User: How can a small protein grip a site that mixes greasy side chains, charged groups and strand backbone in need of hydrogen bonds? The target is the disease resistance-like protein DSC1 from flowering plants, possibly just one domain of it.

Target sequence: MIGIYGLGGIGKTTIAKAVYNRIFRQFKGSCFLANVRECAGQFNGLCQLQEQLLFELLGIKNLKIGSADRGMNLIKERLHSKRVLIVLDDVDQLSQLNTLAGNRDWFGPGSRIIITTRDEHLLKGPKVDERYMAKELNHKESL

Starting minibinder: MSLTEEEVKKEAEEYKKILEEAAKKLKKNGKFTLEMIILIPTDDPDEIFIPRYIINEDGVKMTMALLERLQ

The predicted pose of the binder on its target:
Amino acid sequence: MIGIYGLGGIGKTTIAKAVYNRIFRQFKGSCFLANVRECAGQFNGLCQLQEQLLFELLGIKNLKIGSADRGMNLIKERLHSKRVLIVLDDVDQLSQLNTLAGNRDWFGPGSRIIITTRDEHLLKGPKVDERYMAKELNHKESL
Amino acid sequence: MSLTEEEVKKEAEEYKKILEEAAKKLKKNGKFTLEMIILIPTDDPDEIFIPRYIINEDGVKMTMALLERLQ
């Protein structure tokens, strides 16, 4: 019962925040979405994350997103020219990434998407989704 | 910002150093493991570089992957 040391979610958030806090000033907007896995599992959770993302990046307060597809289109439409930093903390499904930050052209040049996940399972295969193939780059030759 | 592969590698090493500092501060709290992935697009619209970091109480290991668009 005394497994309080090394609280995984808190430790992950701390480490993800370290990068975020060091670099966020280089961007026109920045957003840290904490605990994506937990939030996405709640009723209408992906839409609420999309609303938070648009609020933090653009100040849009009264937006109600009725479906994740509408949220994706709105993110793409509103952010395509803005250089942003987005942190997606504790992602556990590729669909969460695709819903919140699904394509490089959703955001302006120089944008950065940071994703944290538990254990080594996200993006492990050579085929990431239907649109992309992952290729490992070898560092051994530079030794 | 228009990036070459070498500039991506340099940026990825900067992130690694930040993560190493953070991991040291968390070491006292026991065992942990985290994967962090950063999506770095280049000037090639079909390519995204992905530094991947495995962070635990022993430190940070980095690998690099390239996402290539399938069309």

Reply: It has to cover the greasy surface while leaving polar groups with partners. In the starting design, the binder's first and third strands pair with target backbone, and its helix lies against a target helix. The structures here are computed, so every effect on binding is a prediction rather than a measurement.

User: Take each trial against the best design so far. Were the binder to carry Leu39Ile, how would it fare?

Reply: Likely better, so this replacement is carried forward. On the binder's first strand, both residues make a backbone hydrogen bond with target Ile113 and pack against Ile113 and Ile115. Isoleucine also reaches target Tyr132. That added contact may help, as may the preference of beta-branched side chains for strands.

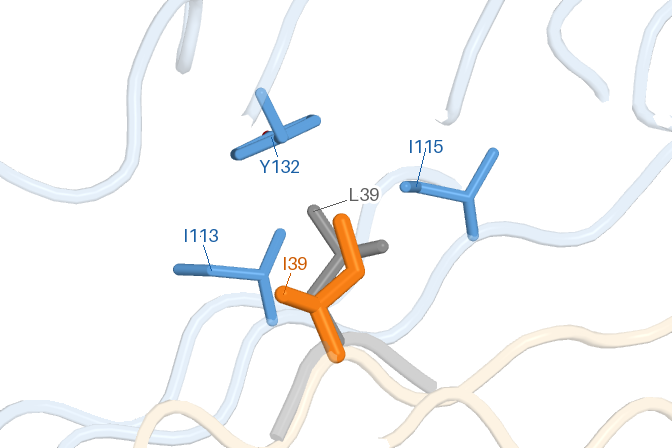
Leu39Ile beside target Ile113, Ile115 and Tyr132, with the old side chain gray, the new one orange and target residues blue. Dashes in these pictures mark polar contacts in a single prediction; the text goes by what most predictions agree on, which may be fewer bonds.

User: True or false: Glu11Trp would favor binding.

Reply: False; it is predicted to disfavor binding strongly. Glu11, in the binder's helix, forms a salt bridge with target Arg112, which neutral tryptophan cannot do. That loss is a plausible cause, but the variant's placement is too uncertain to describe new contacts.

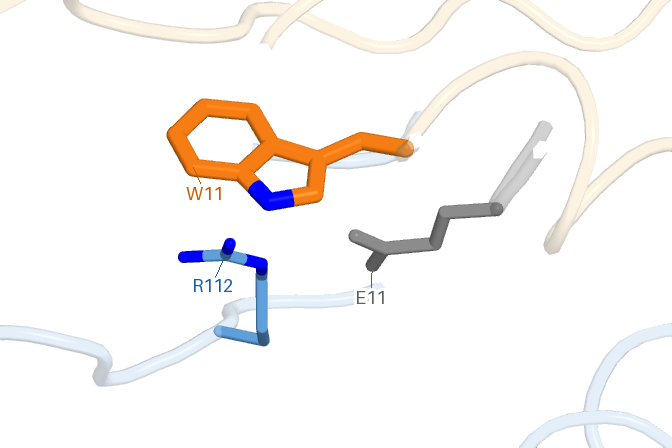
Glu11Trp with target Arg112.

User: Tell me what Leu67Asn does to affinity.

Reply: It leaves predicted affinity about unchanged and is not kept. Leu67, on the binder's third strand, rests against target Asp129, while asparagine finds no lasting partner. The leucine contact seems to contribute little.

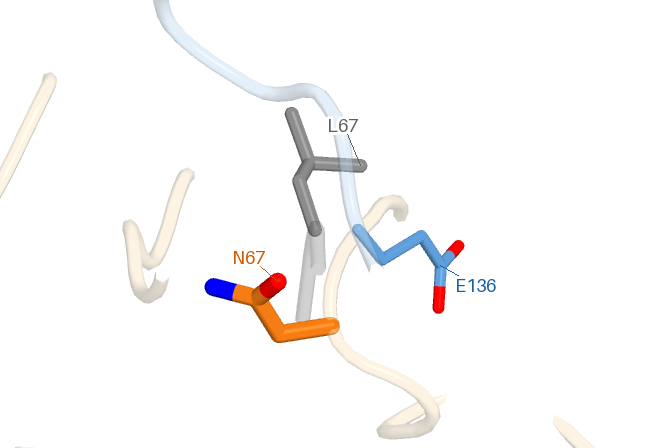
Leu67Asn near target Glu136, with the old binder laid onto the new pose.

User: Which direction does binding move with Leu26Phe + Leu34Ser?

Reply: Downward, in the prediction. In the binder's helix, Leu26 touches target Gly11 and Ile15, but phenylalanine keeps only Gly11. On the first strand, Leu34 covers target Lys12, Ile15 and Thr116, but small, polar serine keeps only Lys12. Uncovering the greasy Ile15 probably hurts, though the replacements cannot be judged separately.

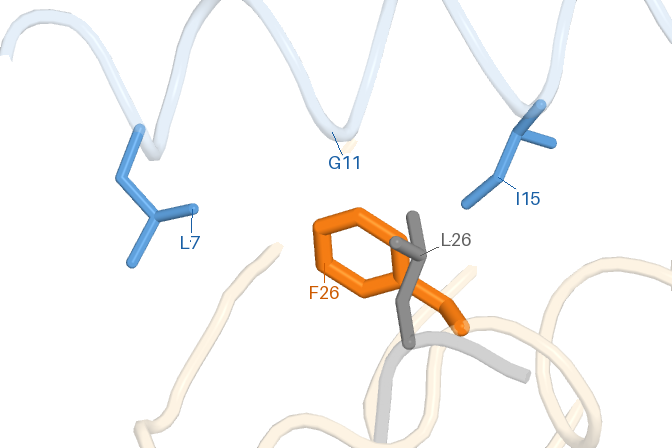
Leu26Phe with target Leu7, Gly11 and Ile15.

User: How would a binder carrying Leu66Ile + Leu67Met fare?

Reply: Likely on par, so both leucines stay. Position 66, on the binder's third strand, only grazes the target around Asn138 with either side chain. Methionine at 67 gives up target Asp129 and merely brushes Asn138. Such light contacts may leave little to gain or lose.

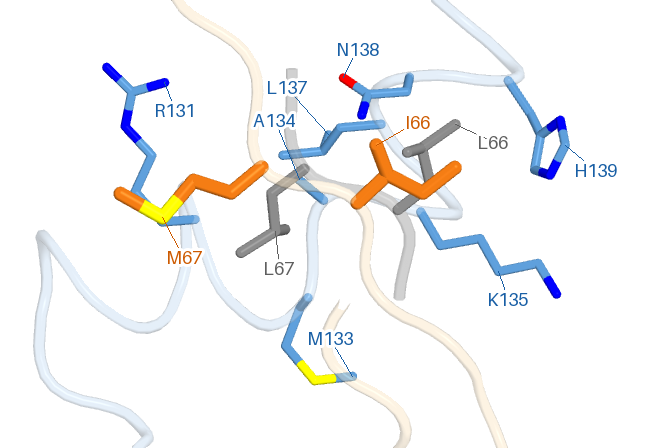
Leu66Ile + Leu67Met near target Met133, Ala134, Lys135, Leu137 and Asn138.

User: True or false: Ile38Met would favor binding.

Reply: False; predicted binding is much worse. Both side chains pack against target Ile114 from the binder's first strand, although binder Phe32 loses target Ile15 in the variant. The contacts hardly explain so large a drop. Flexible methionine may brace the strand less well than branched isoleucine.

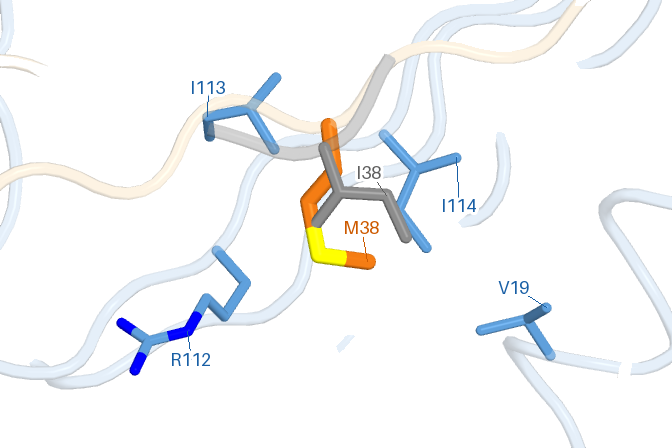
Ile38Met with target Val19, Arg112, Ile113 and Ile114.

User: What does Glu21Tyr do to affinity?

Reply: It lowers predicted affinity sharply. Glu21, in the binder's helix, forms a salt bridge with target Arg22, whereas tyrosine makes no persistent contact. An aromatic ring appears to be a poor substitute for negative charge beside this arginine.

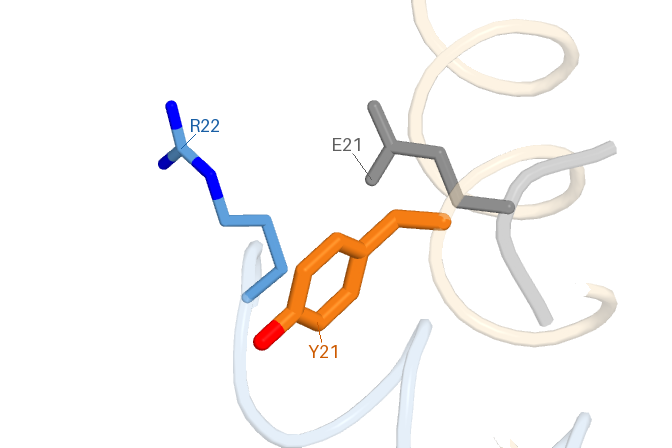
Glu21Tyr with target Arg22.

User: Which way does binding move with Glu47Thr + Glu68Arg?

Reply: Far downward, as modeled. Glu47, on the binder's second strand, makes a backbone hydrogen bond to target Arg104 that threonine does not retain. On the third strand, position 68 only skims target Met133 and its neighbors before and after. The binder also shifts, pulling its Ala22 and Phe32 off target Ile15. Neither replacement can be blamed alone.

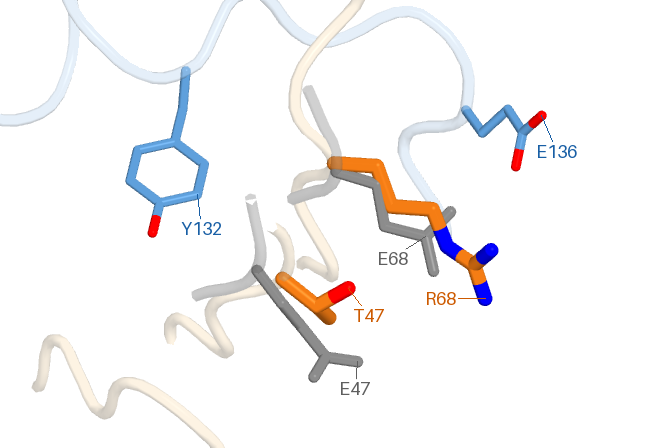
Glu47Thr + Glu68Arg with target Tyr132 and Glu136, the old binder laid onto the new pose.

User: Were the binder to carry Pro41Trp, how would it fare?

Reply: Likely far worse. Pro41, on the binder's first strand, lightly touches target Arg104, Ser111 and Arg112. Tryptophan packs against target Asn103, Arg104, Ser111 and Ile113, but binder Ala22 and Phe32 lose target Ile15, and binder Leu34 loses Thr116. The bulky ring may win local contact at the expense of fit elsewhere.

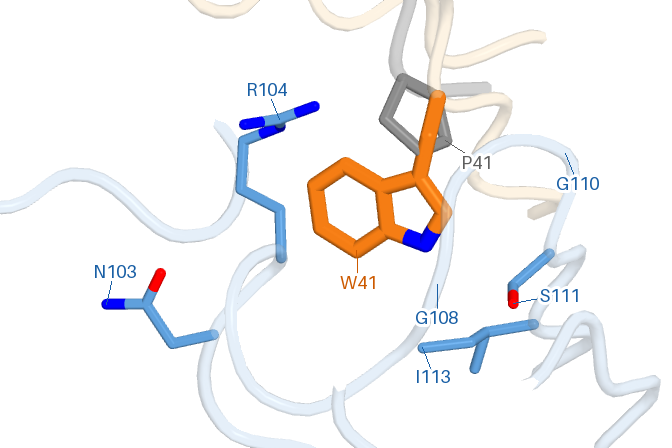
Pro41Trp among target Asn103, Arg104, Gly108, Gly110, Ser111 and Ile113.

User: True or false: Arg52Leu would favor binding.

Reply: False; it is expected to weaken binding greatly. From the binder's second strand, Arg52 hydrogen-bonds to the backbone of target Leu123 and forms a salt bridge with Asp129. Leucine can do neither and holds no steady contact, suggesting that this spot needs a long, positively charged donor.

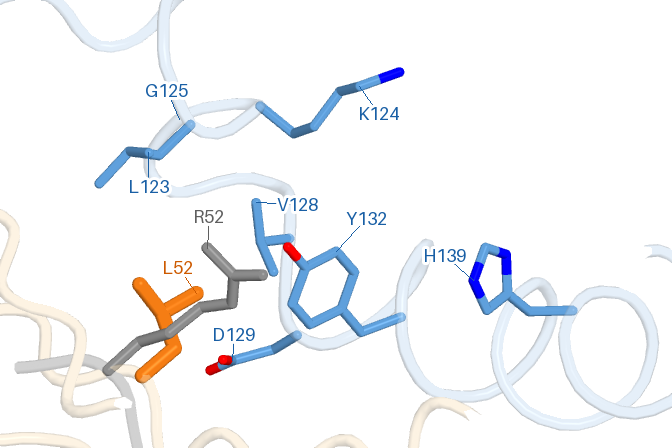
Arg52Leu near target Leu123, Lys124, Gly125, Val128 and Asp129.

User: Tell me what Glu35Tyr does to affinity.

Reply: It raises predicted affinity and joins Leu39Ile in the best design so far. Glu35, on the binder's first strand, sits close to the like charge of target Glu120. Tyrosine keeps the backbone hydrogen bond with target Thr117 and lies across Thr117, Arg118, Asp119 and Glu120. Relief of repulsion and broader packing probably both help.

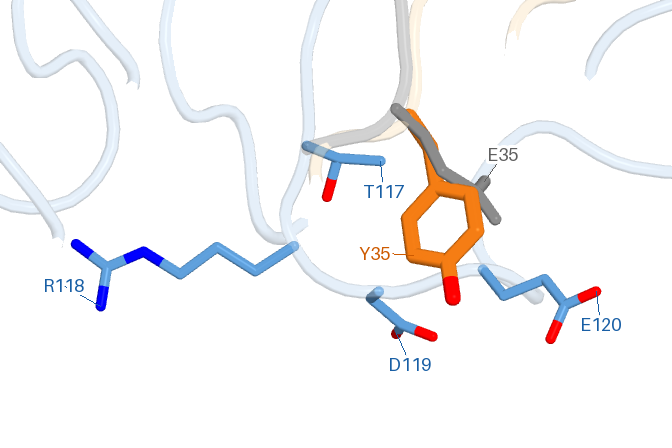
Glu35Tyr with target Thr117, Arg118, Asp119 and Glu120.

User: Which direction does binding move with Ile55Leu?

Reply: Steeply downward, by prediction. Ile55, on the binder's second strand, packs against target Ile15. The leucine variant has no reliable placement, so its contacts cannot explain the result. Since the residues are isomers, branching may matter for the packing or the strand itself.

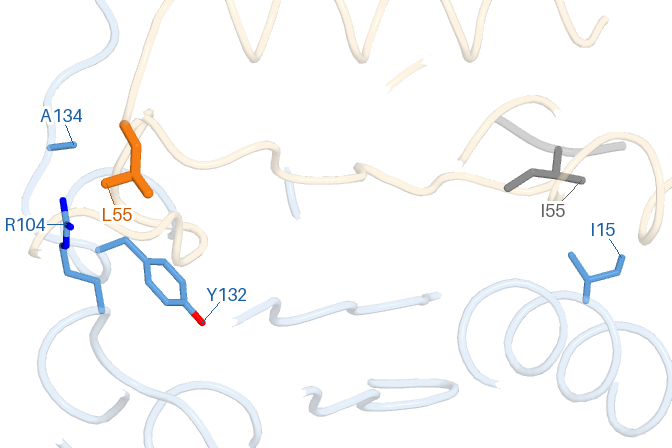
Ile55Leu with target Ile15, Arg104, Tyr132 and Ala134, the variant laid onto the earlier design's pose.

User: How would the binder fare with Ile18Glu + Leu26Thr?

Reply: Likely much worse. In the binder's helix, Ile18 covers target Ala18, Val19 and Arg22, while Leu26 covers Gly11 and Ile15. Making both positions polar plausibly spoils a largely greasy interface, but the variant's pose is uncertain and the two effects cannot be separated.

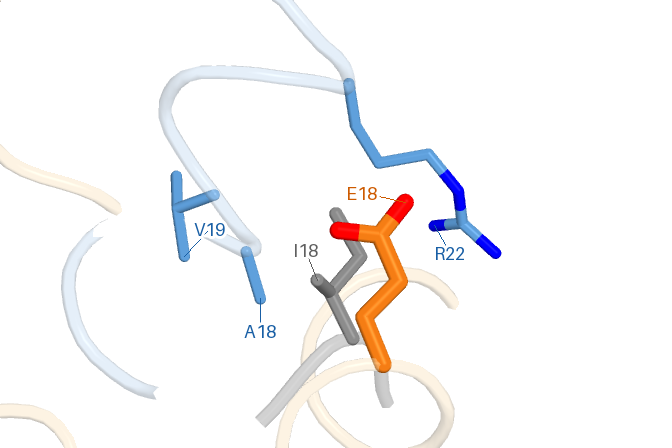
Ile18Glu with target Ala18, Val19 and Arg22, the variant laid onto the earlier design's pose.

User: True or false: Pro41Phe + Glu68Arg would favor binding.

Reply: True, in the prediction, and both are carried forward. Where proline packs only on target Arg104, phenylalanine also reaches Phe107, Ser111 and Ile113, and its backbone hydrogen-bonds with Gly110, Ser111 and Arg112. Binder Arg68 pairs its backbone with target Met133, where glutamate has no stable contact. The pose shifts too.

Unlike proline, phenylalanine has a backbone NH to donate. So does tryptophan, which fares badly, so ring size or the surrounding design may matter. Arg68 also appears in an unfavorable pair, and no trial isolates either replacement, so the credit belongs to the combination.

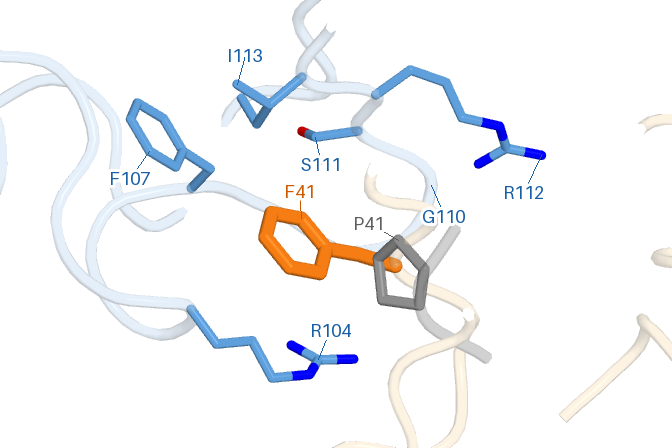
Pro41Phe with target Arg104, Phe107, Gly110, Ser111, Arg112 and Ile113.

User: What does Asn29Tyr + Ala65Glu do to affinity?

Reply: Predicted affinity stays about level, and the pair is not kept. Binder loop position 29 makes no regular target contact with either residue. On the third strand, Ala65 grazes target Lys135 and Glu136, while glutamate comes near the like charge of Asp129. Any repulsion seems mild or offset elsewhere.

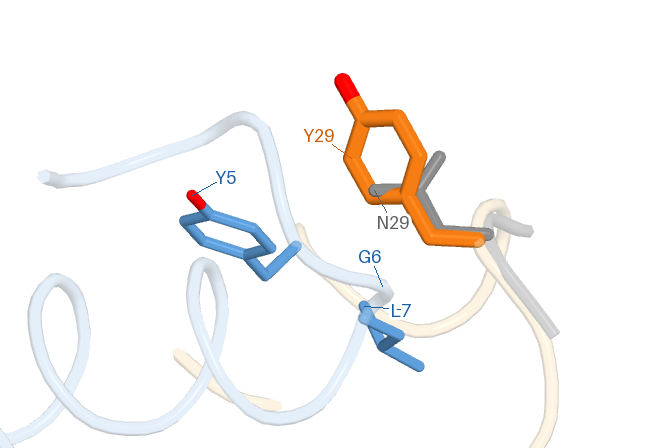
Asn29Tyr with target Tyr5, Gly6 and Leu7.

User: Which way does binding move with Met64Ile?

Reply: Nowhere much; the prediction stays flat, so methionine remains. Both residues pair backbones with target Leu137 and pack against it from the binder's third strand. Isoleucine adds a backbone hydrogen bond to target Asn138 without evident benefit. Either greasy side chain appears adequate.

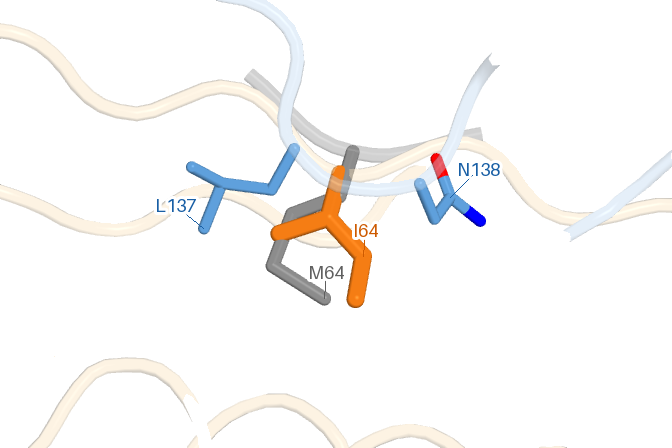
Met64Ile with target Leu137 and Asn138.

User: Were the binder to carry Ile37Val, how would it fare?

Reply: Likely on par, and isoleucine stays. On the binder's first strand, valine preserves the backbone hydrogen bond with target Ile115 and the packing on Leu123, losing only the packing on Ile115. Keeping a branched, greasy residue may be enough here.

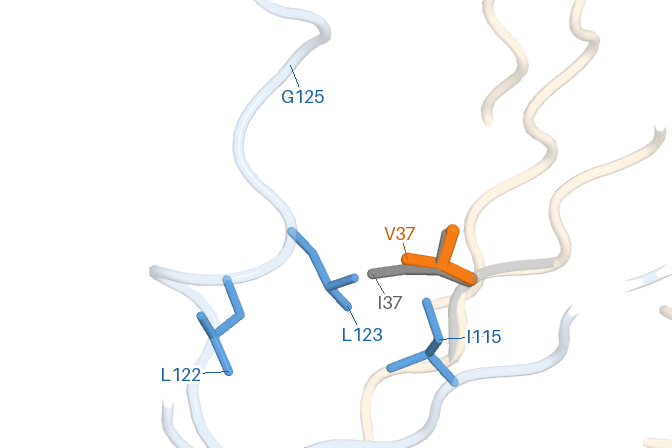
Ile37Val with target Ile115, Leu122, Leu123 and Gly125.

User: True or false: Met64Ile + Leu70Asn would favor binding.

Reply: False; predicted binding is essentially unaffected, so neither is kept. Binder Ile64 again holds target Leu137 and reaches Asn138. In the binder's tail, Asn70 loses leucine's packing on target Arg131 and Met133 but retains the backbone bond with Arg131. Since Met64Ile alone is neutral, that packing looks dispensable.

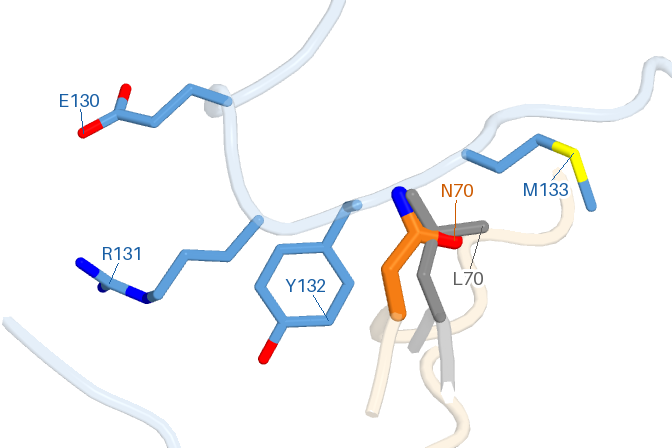
Leu70Asn with target Glu130, Arg131, Tyr132 and Met133.

User: Tell me what Gln71Asn does to affinity.

Reply: It leaves predicted affinity much the same and is not adopted. The binder's terminal glutamine just brushes target Arg131, and the shorter asparagine makes no consistent contact, so there is probably little at stake.

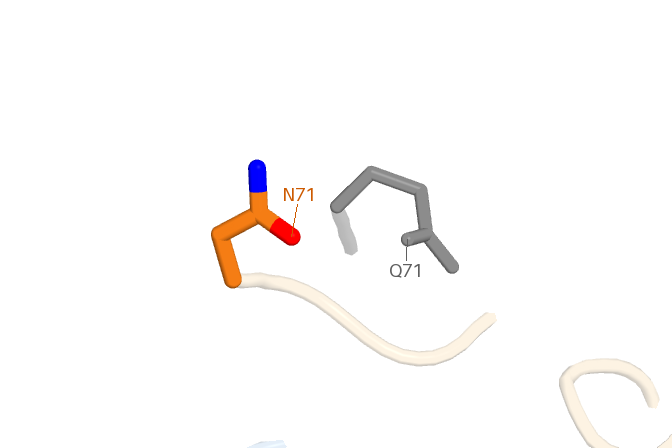
Gln71Asn, with no target residue close enough to be drawn.

User: Which design is best overall, and what does this target want from a binder?

Reply: The best carries Glu35Tyr + Leu39Ile + Pro41Phe + Glu68Arg. It is predicted to bind far better than the starting design, with a confidently modeled interface.

Final sequence: MSLTEEEVKKEAEEYKKILEEAAKKLKKNGKFTLYMIIIIFTDDPDEIFIPRYIINEDGVKMTMALLRRLQ

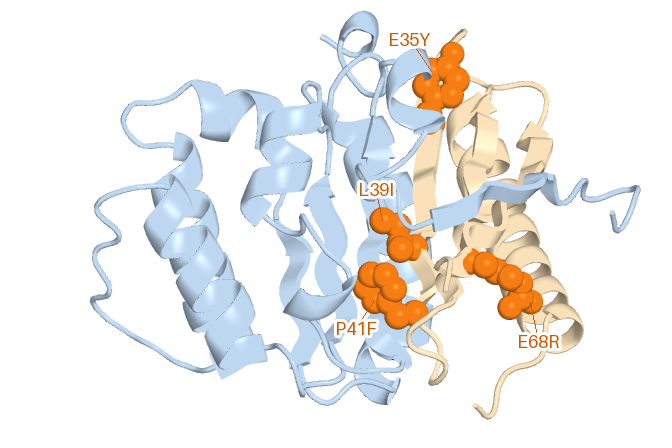
The whole final complex, with the target pale blue, the binder pale orange and side chains that differ from the start as orange spheres.

The predictions favor a binder whose first strand pairs with the target from Gly110 to Thr117. Along that strand, they favor tyrosine at 35 beside target Glu120, isoleucine or valine at 37, and isoleucine at 38 and 39. Phenylalanine at 41 is favored in combination with Arg68.

Around target Ile15 and Val19, they favor keeping the binder's greasy Ile18, Leu26, Leu34 and Ile55, though the first three are changed only in pairs. Charge seems to matter at binder Glu11, facing target Arg112, and at Arg52, whose salt bridge in the final design is with target Glu136. Binder Glu21 is also worth keeping, although its bridge to target Arg22 is absent from the final model. The binder's third strand and tail pair with target backbone but tolerate the side chains tried at 64 to 67, 70 and 71.

The predictions argue against removing those charges, placing an acid beside target Glu120, putting tryptophan at binder position 41, or loosening the cover over target Ile15. They also disfavor swapping the binder's isoleucines at 38 and 55, even for similarly greasy residues.